The target was the intracellular domain of a magnesium transporter, MgtE, from Bacteroidota; the sequence shown may be only one domain of the protein. MgtE proteins carry magnesium across membranes.

Target sequence: MNSITDLQALEKMSMDDLIAHINHLIAHDFSKLVYLLYAVDVPEKKLKQLLAENPGENAGKIIAQLMLERQEQKRKSREQFRQDPADIPEEDRW

The site set a mixed chemical problem. Target helices offered a greasy surface that included Ile26, Phe30, Val34, Leu37, Leu47 and Leu51, but polar and charged groups interrupted it: His28, Ser31, Glu44 and Lys48. At one edge lay a loop, Pro55 to Asn58, with little side chain to grip at Gly56. A binder therefore had to bury nonpolar groups, satisfy scattered polar ones and fit against the loop.

The binder was a 66-residue miniprotein with two helices and a short loop at its C-terminal end. Its starting model gave no dependable placement on the target, so its contacts could not be read.

Starting binder sequence: MSRKRRKWKVIERLFRRRFQIKKEIEIVRKGGGKMSKKERRKILRPLYFMLELVEIIIEQILAEAQ

Computed backbone of the complex, before any changes:
């Protein structure tokens, strides 16, 4: 299963199905979880912060929410910049 | 299996995974006579990410105490 197909399948899942999938990966295939987090470009610092700020909340739920938020951020960013010539923001130059 | 026992089974697997990740890191750090520093860093970076992530998730599951 290649990375592009995996991301497309994740985007089609309901939130409940995604949470269940992430919880399964946590328990049974942690390497796949890490791969998906890299592929979605989830910031490690943000994930650590969200987990620490929400003790007692299900880890799979927090991870799933962050993955969807990140994918939506990328979608909105692409739509916003389609019509502008690239003046790349200074923080994106890192 | 009860909800508490499923949770402990997940935690046990995560502790085992943490140990495996730590061992992989040590092997890469100590086996490096034939590997450039750049190549070693490329292998170590995802391993350190995996280690921090597994530790964070263990702490989160423990904090879900019921």
């Amino acid at each position: 299963m290649n990375s592009i197909t995996d991301l497309q399948a994740l985007e089609k899942m309901s939130m409940d199905d995604l949470i269940a999938h992430i919880n399964h990966l946590i328990a049974h295939d942690f390497s796949k979880l890490v791969y998906l987090l890299y592929a979605v470009d989830v910031p490690e610092k943000k994930l650590k912060q969200l987990l620490a700020e929400n003790p007692g909340e299900n880890a799979g739920k927090i991870i799933a929410q962050l993955m969807l938020e990140r994918q939506e951020q990328k979608r909105k960013s692409r739509e916003q910049f389609r019509q502008d010539p690239a003046d790349i923001p200074e923080e994106d130059r890192w | 299996m009860s909800r508490k026992r499923r949770k402990w089974k997940v935690i046990e697997r995560l502790f085992r995974r943490r140990f495996q990740i730590k061992k992989e890191i040590e092997i890469v750090r100590k086996g490096g006579g034939k590997m450039s520093k750049k190549e070693r860093r490329k292998i170590l970076r995802p391993l350190y990410f995996m280690l921090e992530l597994v530790e964070i998730i263990i702490e989160q599951i423990l904090a879900e105490a019921q």

The structures are computed, and so is every gain, loss or tie described below; nothing here was measured. Each variant was compared with the baseline, meaning the best design so far.

## Variant 1: Pro46 to Glu and Ala63 to Gln

Modeling suggested that, upon replacement of Pro46 with Glu and Ala63 with Gln, the binder roughly retained its affinity for the target. The baseline stayed as it was. Both residues were in the binder's second helix, Ala63 near its end. Neither the old nor the new model placed the binder reliably, so no contact could explain the tie. The pair added a charge and a larger polar group, but their separate effects remained unknown.

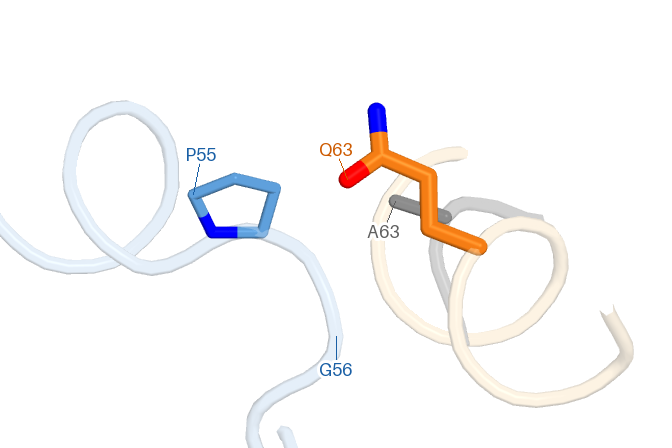
Binder Ala63 to Gln near target Pro55 and Gly56, with the old side chain gray, the new one orange and the target's residues blue. Dashes in these pictures mark polar contacts in a single prediction; only those that persist from model to model count as bonds in the text.

## Variant 2: Arg45 to His and Ile56 to Leu

It seems from the modelling that the Arg45 to His, Ile56 to Leu variant binds the target more strongly than the baseline. Both replacements were carried forward. They sat in the second helix, and the interface could now be read: His45 hydrogen-bonded to target Glu44, while Leu56 packed against Lys48 and Leu51. A nonpolar side chain plausibly suited Leu51, but the replacements came together, so neither could be credited alone.

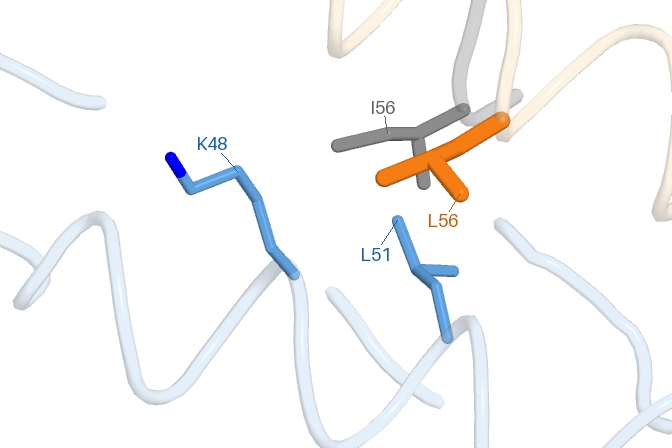
Binder Ile56 to Leu beside target Lys48 and Leu51.

## Variant 3: Phe49 to Asp and Leu56 to Ala

The predicted outcome of Phe49 to Asp with Leu56 to Ala for engagement of the target was a large loss. The baseline was kept. In it, Phe49, in the second helix, packed on target Leu37, Tyr38 and Glu44, and Leu56 covered Lys48 and Leu51. The new model had no trustworthy pose, so no replacement contacts could be assigned. Asp probably suited this largely nonpolar patch poorly, and its negative charge would have lain near Glu44. The smaller Ala56 may also have contributed.

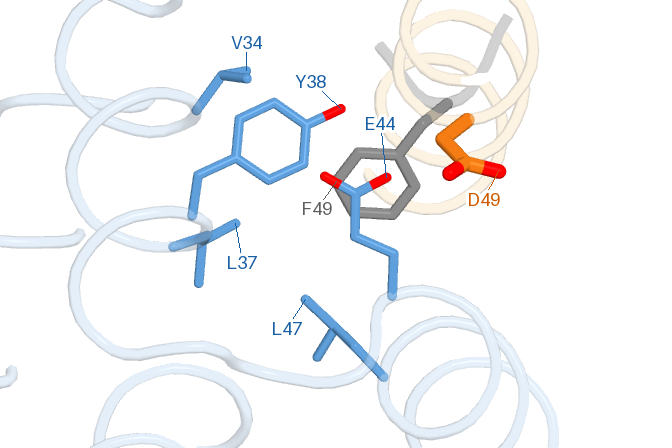
Binder Phe49 to Asp among target Val34, Leu37, Tyr38, Glu44 and Leu47.

## Variant 4: Gln60 to Tyr

Computed scoring of Gln60 to Tyr against the target places it far below the baseline, which was left unchanged. Gln60 lay late in the second helix, facing the target's loop. Its side chain hydrogen-bonded to the backbone of Leu51, Asn54 and Glu57, and it packed on Leu51 and Ala59. With Tyr60 the placement became unreliable and none of these contacts could be confirmed. The likely difficulty was bulk, since Tyr put a large ring where a slimmer side chain had been.

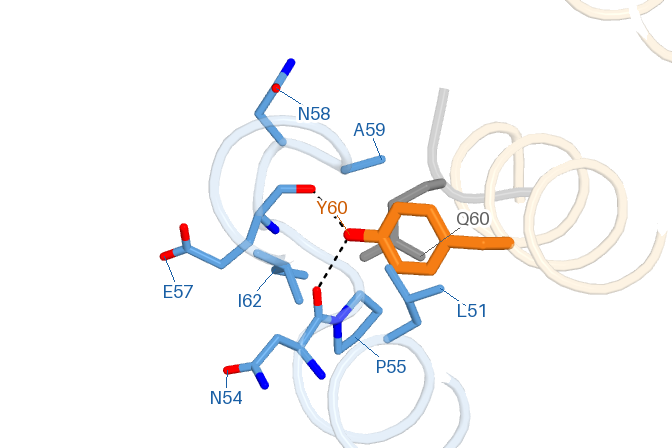
Binder Gln60 to Tyr near target Leu51, Asn54, Pro55, Glu57, Asn58, Ala59 and Ile62.

## Variant 5: Leu14 to Met and Glu64 to Leu

The predicted effect of Leu14 to Met and Glu64 to Leu on binding, judged against the baseline, is a reduction. Neither replacement was kept. Leu14, in the first helix, packed on target Ile26 and Phe30, and Met14 did the same. Glu64, in the terminal loop, changed more: its hydrogen bond to Asn58 gave way to Leu64 packing on Gly56. Losing a polar partner for Asn58 may have mattered, though the pair was not separated.

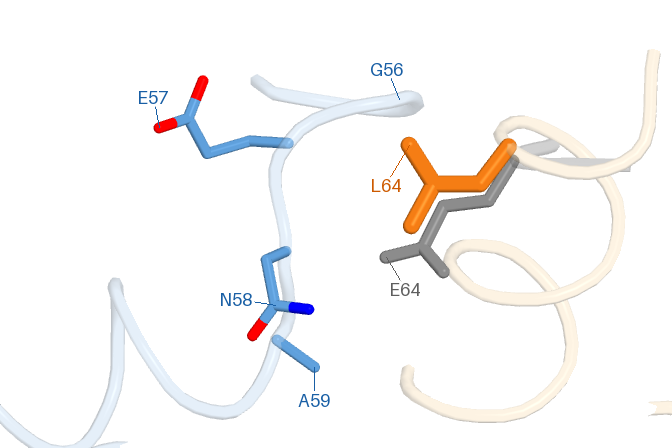
Binder Glu64 to Leu at target Gly56, Glu57, Asn58 and Ala59.

## Variant 6: Gln60 to Arg and Glu64 to Asn

If Gln60 to Arg and Glu64 to Asn are introduced, the predicted verdict for binding will be impairment. The baseline therefore stood. Arg60 kept all three of Gln60's hydrogen bonds to the target backbone, kept its packing on Leu51 and Ala59, and added Pro55. Asn64 lost the bond to target Asn58 and made only a marginal contact with Pro55. Elsewhere, binder Leu53 no longer packed on Leu47, nor Ile57 on Ala59. The larger Arg may have disturbed the fit, but the two replacements could not be told apart.

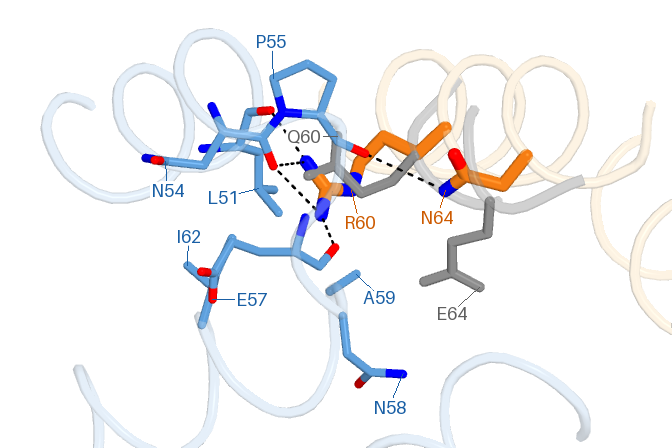
Binder Gln60 to Arg and Glu64 to Asn around target Leu51, Asn54, Pro55, Glu57, Asn58, Ala59 and Ile62.

## Variant 7: Phe49 to Trp and Glu64 to Lys

Modeling suggested that, upon replacement of Phe49 with Trp and Glu64 with Lys, the binder lost much of its affinity for the target. The baseline did not change. Phe49 had packed on Leu37, Tyr38 and Glu44, and Glu64 had hydrogen-bonded to Asn58. No credible pose remained to show what Trp49 or Lys64 did instead. Trp is aromatic like Phe but larger, so limited room was one possible reason; the charge reversal at position 64 was another.

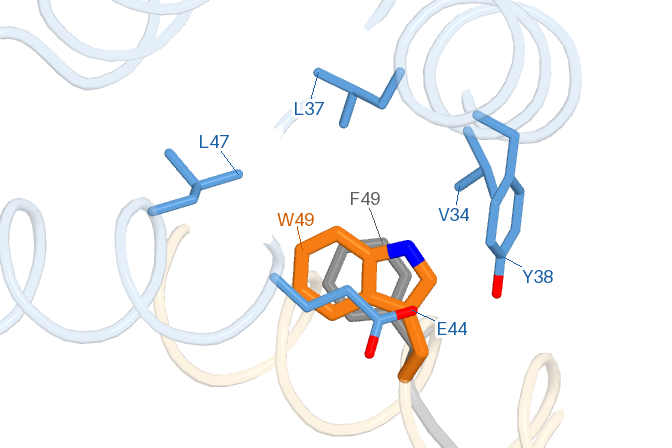
Binder Phe49 to Trp among target Val34, Leu37, Tyr38, Glu44 and Leu47.

## Variant 8: Gln60 to His

It seems from the modelling that the Gln60 to His variant binds the target less strongly than the baseline, which was retained. Gln60's side chain had bonded to the backbone of Leu51, Asn54 and Glu57 while packing on Leu51 and Ala59. His60 is also polar, but the model containing it could not be trusted for contacts. Polarity alone evidently did not preserve the predicted fit; the stiff ring may have been harder to accommodate.

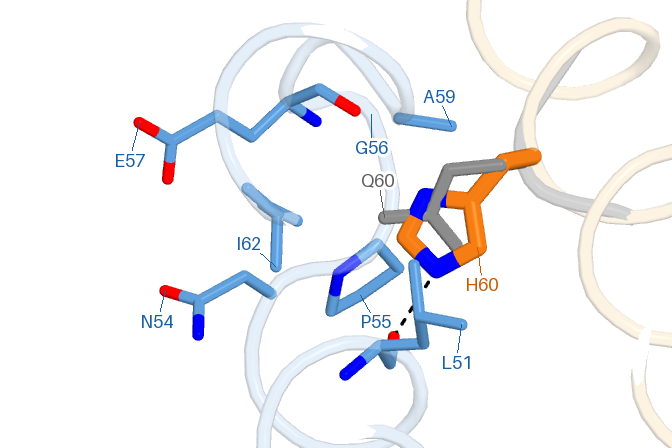
Binder Gln60 to His near target Leu51, Asn54, Pro55, Gly56, Glu57, Ala59 and Ile62.

## Variant 9: Gln60 to Trp

The predicted outcome of Gln60 to Trp for engagement of the target was a large loss, and Gln60 remained in the baseline. The same backbone hydrogen bonds to Leu51, Asn54 and Glu57 were at stake, along with packing on Leu51 and Ala59. None could be confirmed with Trp60, because the binder's position was uncertain. As with Tyr60, the probable problem was a large aromatic group beside the loop.

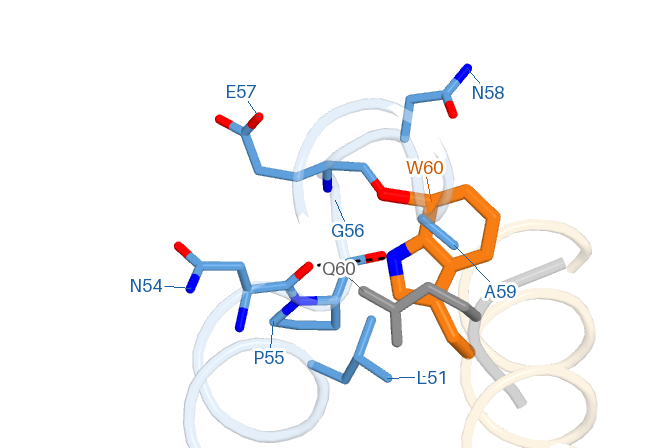
Binder Gln60 to Trp near target Leu51, Asn54, Pro55, Gly56, Glu57, Asn58 and Ala59.

## Variant 10: Leu53 to Tyr and Glu64 to Tyr

Computed scoring of Leu53 to Tyr with Glu64 to Tyr against the target places it far below the baseline. Neither Tyr was carried forward. Leu53, in the middle of the second helix, had packed on target Phe30 and Leu47; Glu64 had bonded to Asn58. The new model supplied no reliable contacts for either Tyr. At position 53, extra size and a polar hydroxyl may have suited the nonpolar surroundings poorly, but Tyr64 could have shared the blame.

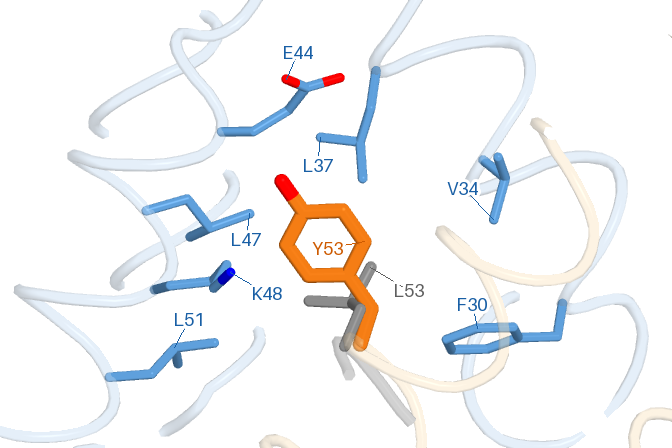
Binder Leu53 to Tyr among target Phe30, Val34, Leu37, Glu44, Leu47, Lys48 and Leu51.

## Variant 11: Leu53 to Phe

The predicted effect of Leu53 to Phe on binding, judged against the baseline, is a reduction. Leu53 was kept. This replacement stood alone, so the result belonged to position 53. Leu had packed on Phe30 and Leu47, whereas Phe53 came without a pose firm enough to reveal its neighbors. Phe is nonpolar too, which makes its larger size the more likely reason for the decline.

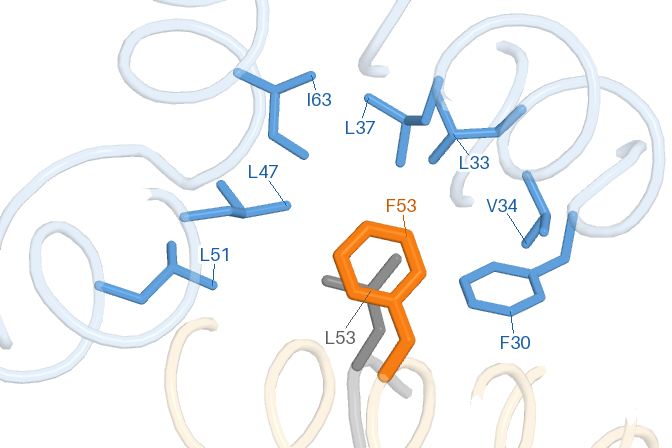
Binder Leu53 to Phe among target Phe30, Leu33, Val34, Leu37, Leu47, Leu51 and Ile63.

## Variant 12: Phe49 to Ile

If Phe49 to Ile is introduced, the predicted verdict for binding will be impairment. Phe49 accordingly stayed in the baseline. It had packed on target Leu37, Tyr38 and Glu44; those contacts could not be verified for Ile49, whose model lacked a convincing pose. Ile is nonpolar but smaller and not aromatic, so it probably filled the patch less well. Here position 49 was tested by itself.

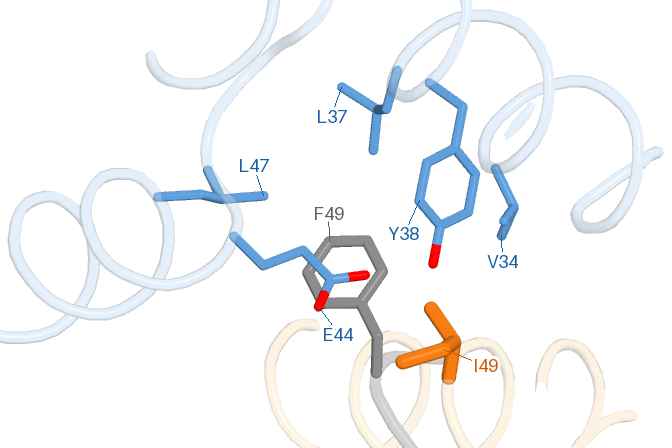
Binder Phe49 to Ile among target Val34, Leu37, Tyr38, Glu44 and Leu47.

## Variant 13: Gln60 to Ser

Modeling suggested that, upon replacement of Gln60 with Ser, the binder gained affinity for the target. Ser60 joined the baseline. The contacts alone would not have suggested this: Gln60's three backbone hydrogen bonds and its packing disappeared, leaving Ser60 with only light contact to Leu51, Gly56, Glu57 and Ala59. A small side chain perhaps let the helix sit more comfortably against the loop. In the new baseline, Glu64 packed on Gly56 instead of bonding to Asn58.

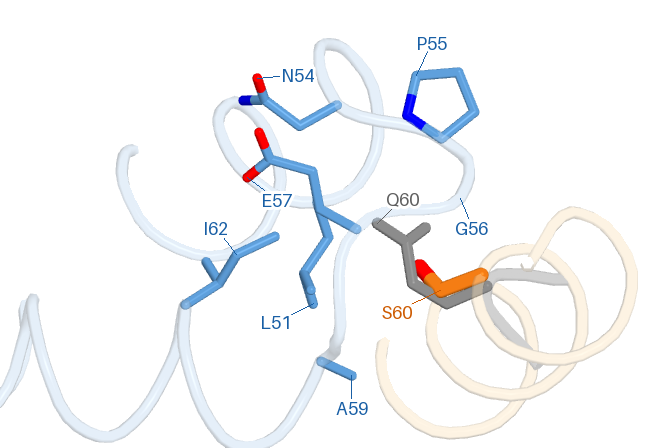
Binder Gln60 to Ser near target Leu51, Asn54, Pro55, Gly56, Glu57, Ala59 and Ile62.

## Variant 14: Arg17 to Ala and Glu64 to Val

It seems from the modelling that the Arg17 to Ala, Glu64 to Val variant binds the target much less strongly than the baseline, which was kept. Arg17, in the first helix, had packed on target Phe30 and hydrogen-bonded to Ser31, while Glu64 packed on Gly56. Neither new residue had a dependable modelled position. Ala17 was too short to replace Arg's reach and polarity, a plausible cause, but Val64 changed at the same time.

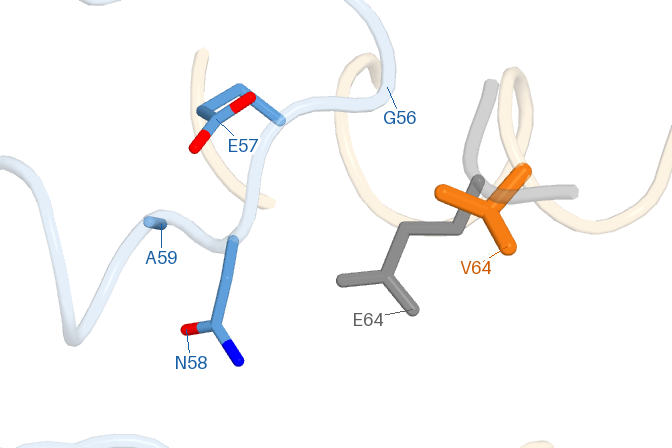
Binder Glu64 to Val at target Gly56, Glu57, Asn58 and Ala59.

## Variant 15: Arg13 to Gly and Glu64 to Gly

The predicted outcome of Arg13 to Gly with Glu64 to Gly for engagement of the target was a large loss. The baseline was unaltered. Arg13, in the first helix, had hydrogen-bonded to target His28, and Glu64 had packed on Gly56. Gly has no side chain to do either job, and it also tends to loosen helices, which may have hurt at position 13. The uncertain pose left the two contributions unresolved.

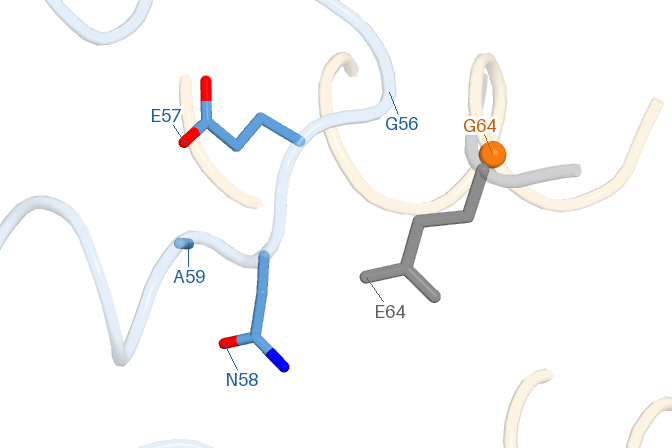
Binder Glu64 to Gly at target Gly56, Glu57, Asn58 and Ala59.

## Variant 16: Glu52 to Thr and Ile57 to Leu

Computed scoring of Glu52 to Thr with Ile57 to Leu against the target places it far below the baseline. Both original residues were retained. In the second helix, Glu52 had formed a salt bridge with target Lys48, and Ile57 had packed on Ile26, Phe30 and Ala59. No secure contacts could be read afterward. Thr carries no charge to pair with Lys48, a likely cost; the part played by the subtler Ile-to-Leu change was unclear.

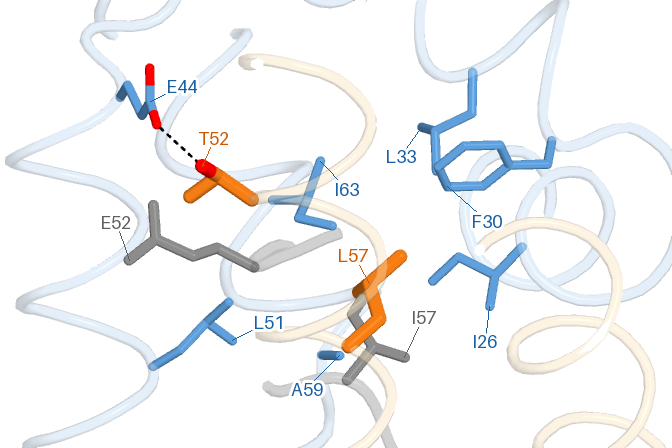
Binder Glu52 to Thr and Ile57 to Leu near target Ile26, Phe30, Leu33, Glu44, Leu51, Ala59 and Ile63.

## Variant 17: Met50 to Trp and Ser60 to Met

The predicted effect of Met50 to Trp and Ser60 to Met on binding, judged against the baseline, is a large reduction. Neither was adopted. Met50, in the second helix, had packed on target Phe30 and Val34, while Ser60 rested lightly against the loop region. The altered complex had no settled pose. Both replacements added bulk, which may have spoiled the fit, but the result could not be assigned to one position.

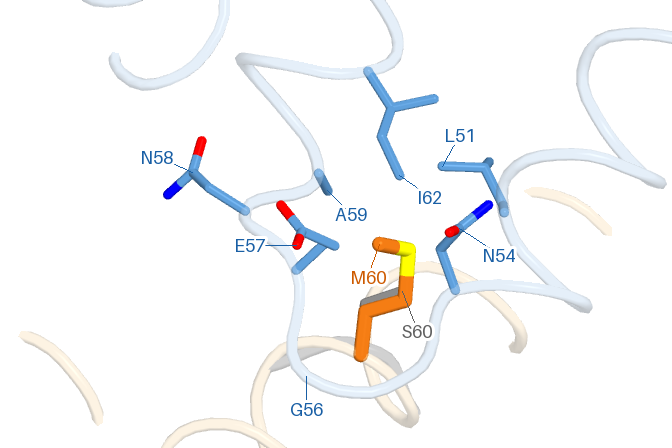
Binder Ser60 to Met near target Leu51, Asn54, Gly56, Glu57, Asn58, Ala59 and Ile62.

## Variant 18: Arg17 to Glu and Met50 to Arg

If Arg17 to Glu and Met50 to Arg are introduced, the predicted verdict for binding will be improvement. Both entered the baseline. Glu17 still packed on target Phe30 but lost Arg17's hydrogen bond to Ser31. Arg50 made a bond to Ser31 instead and kept Met50's packing on Val34, though not on Phe30. Binder Pro46 also lost Tyr38, and Ile57 lost Phe30. A polar partner for Ser31 from the second helix may have helped, but only the pair was tested.

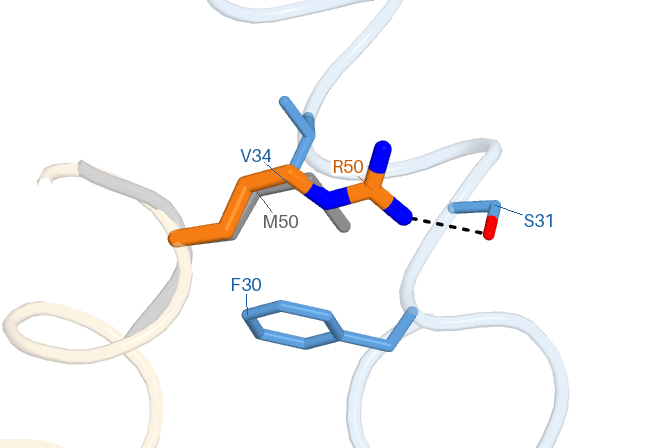
Binder Met50 to Arg beside target Phe30, Ser31 and Val34.

## Variant 19: Glu64 to Arg

Modeling suggested that, upon replacement of Glu64 with Arg, the binder lost affinity for the target. Glu64 stayed. Arg64 still packed on Gly56, and binder Ser60 even gained a hydrogen bond to the backbone of target Glu57. The listed contacts therefore did not explain the decline. Because Arg64 was tested alone, the result did show a predicted preference for Glu over Arg here.

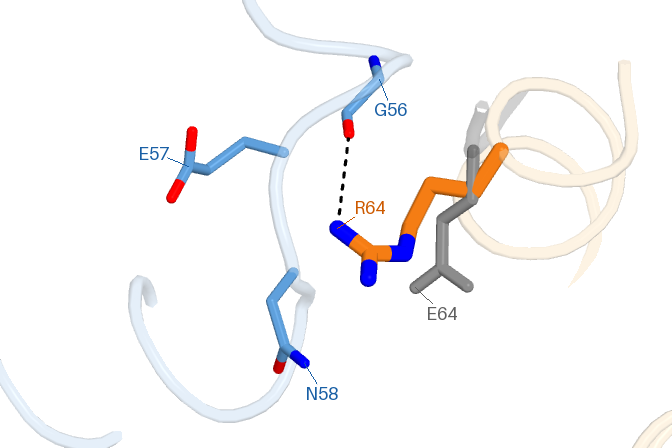
Binder Glu64 to Arg at target Gly56, Glu57 and Asn58.

The best design overall was the one from variant 18, carrying His45, Leu56, Ser60, Glu17 and Arg50. It was predicted to bind far better than the start, with a confidently modelled interface.

Final binder sequence: MSRKRRKWKVIERLFRERFQIKKEIEIVRKGGGKMSKKERRKILHPLYFRLELVELIIESILAEAQ

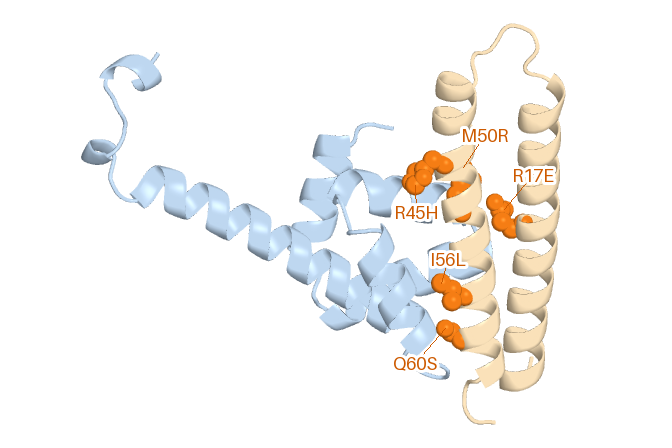
The whole final complex, with the target pale blue, the binder pale orange and the side chains that differ from the start shown as orange spheres.

## What this target wants from a binder

The predictions favored a nonpolar core on the second helix. Phe49 covered Leu37, Tyr38, Glu44 and Lys48, and Ile alone was a poorer substitute; Asp and Trp also fared badly, but in pairs. Leu53 suited Phe30 and Leu47, with Phe alone predicted to be worse. Leu56, Ile57 and Val54 extended this surface, while Val10 and Leu14 contributed from the first helix.

Around that core, the models favored matched polar groups: Glu52 for Lys48, His45 for Glu44, Arg13 for His28 and Arg50 for Ser31. Support for each was provisional, because all were changed only alongside another residue. Glu17 was likewise favored only together with Arg50.

Near the loop, small was better at position 60. Ser outranked Gln, while Tyr, His and Trp each fell below Gln when tested alone, so hydrogen-bond count was a poor guide. Glu was the best residue tried at position 64, although only Arg was tested there by itself.

The predictions therefore advise against bulky side chains at positions 53 and 60, charge in the patch around position 49, and loss of the negative charge facing Lys48.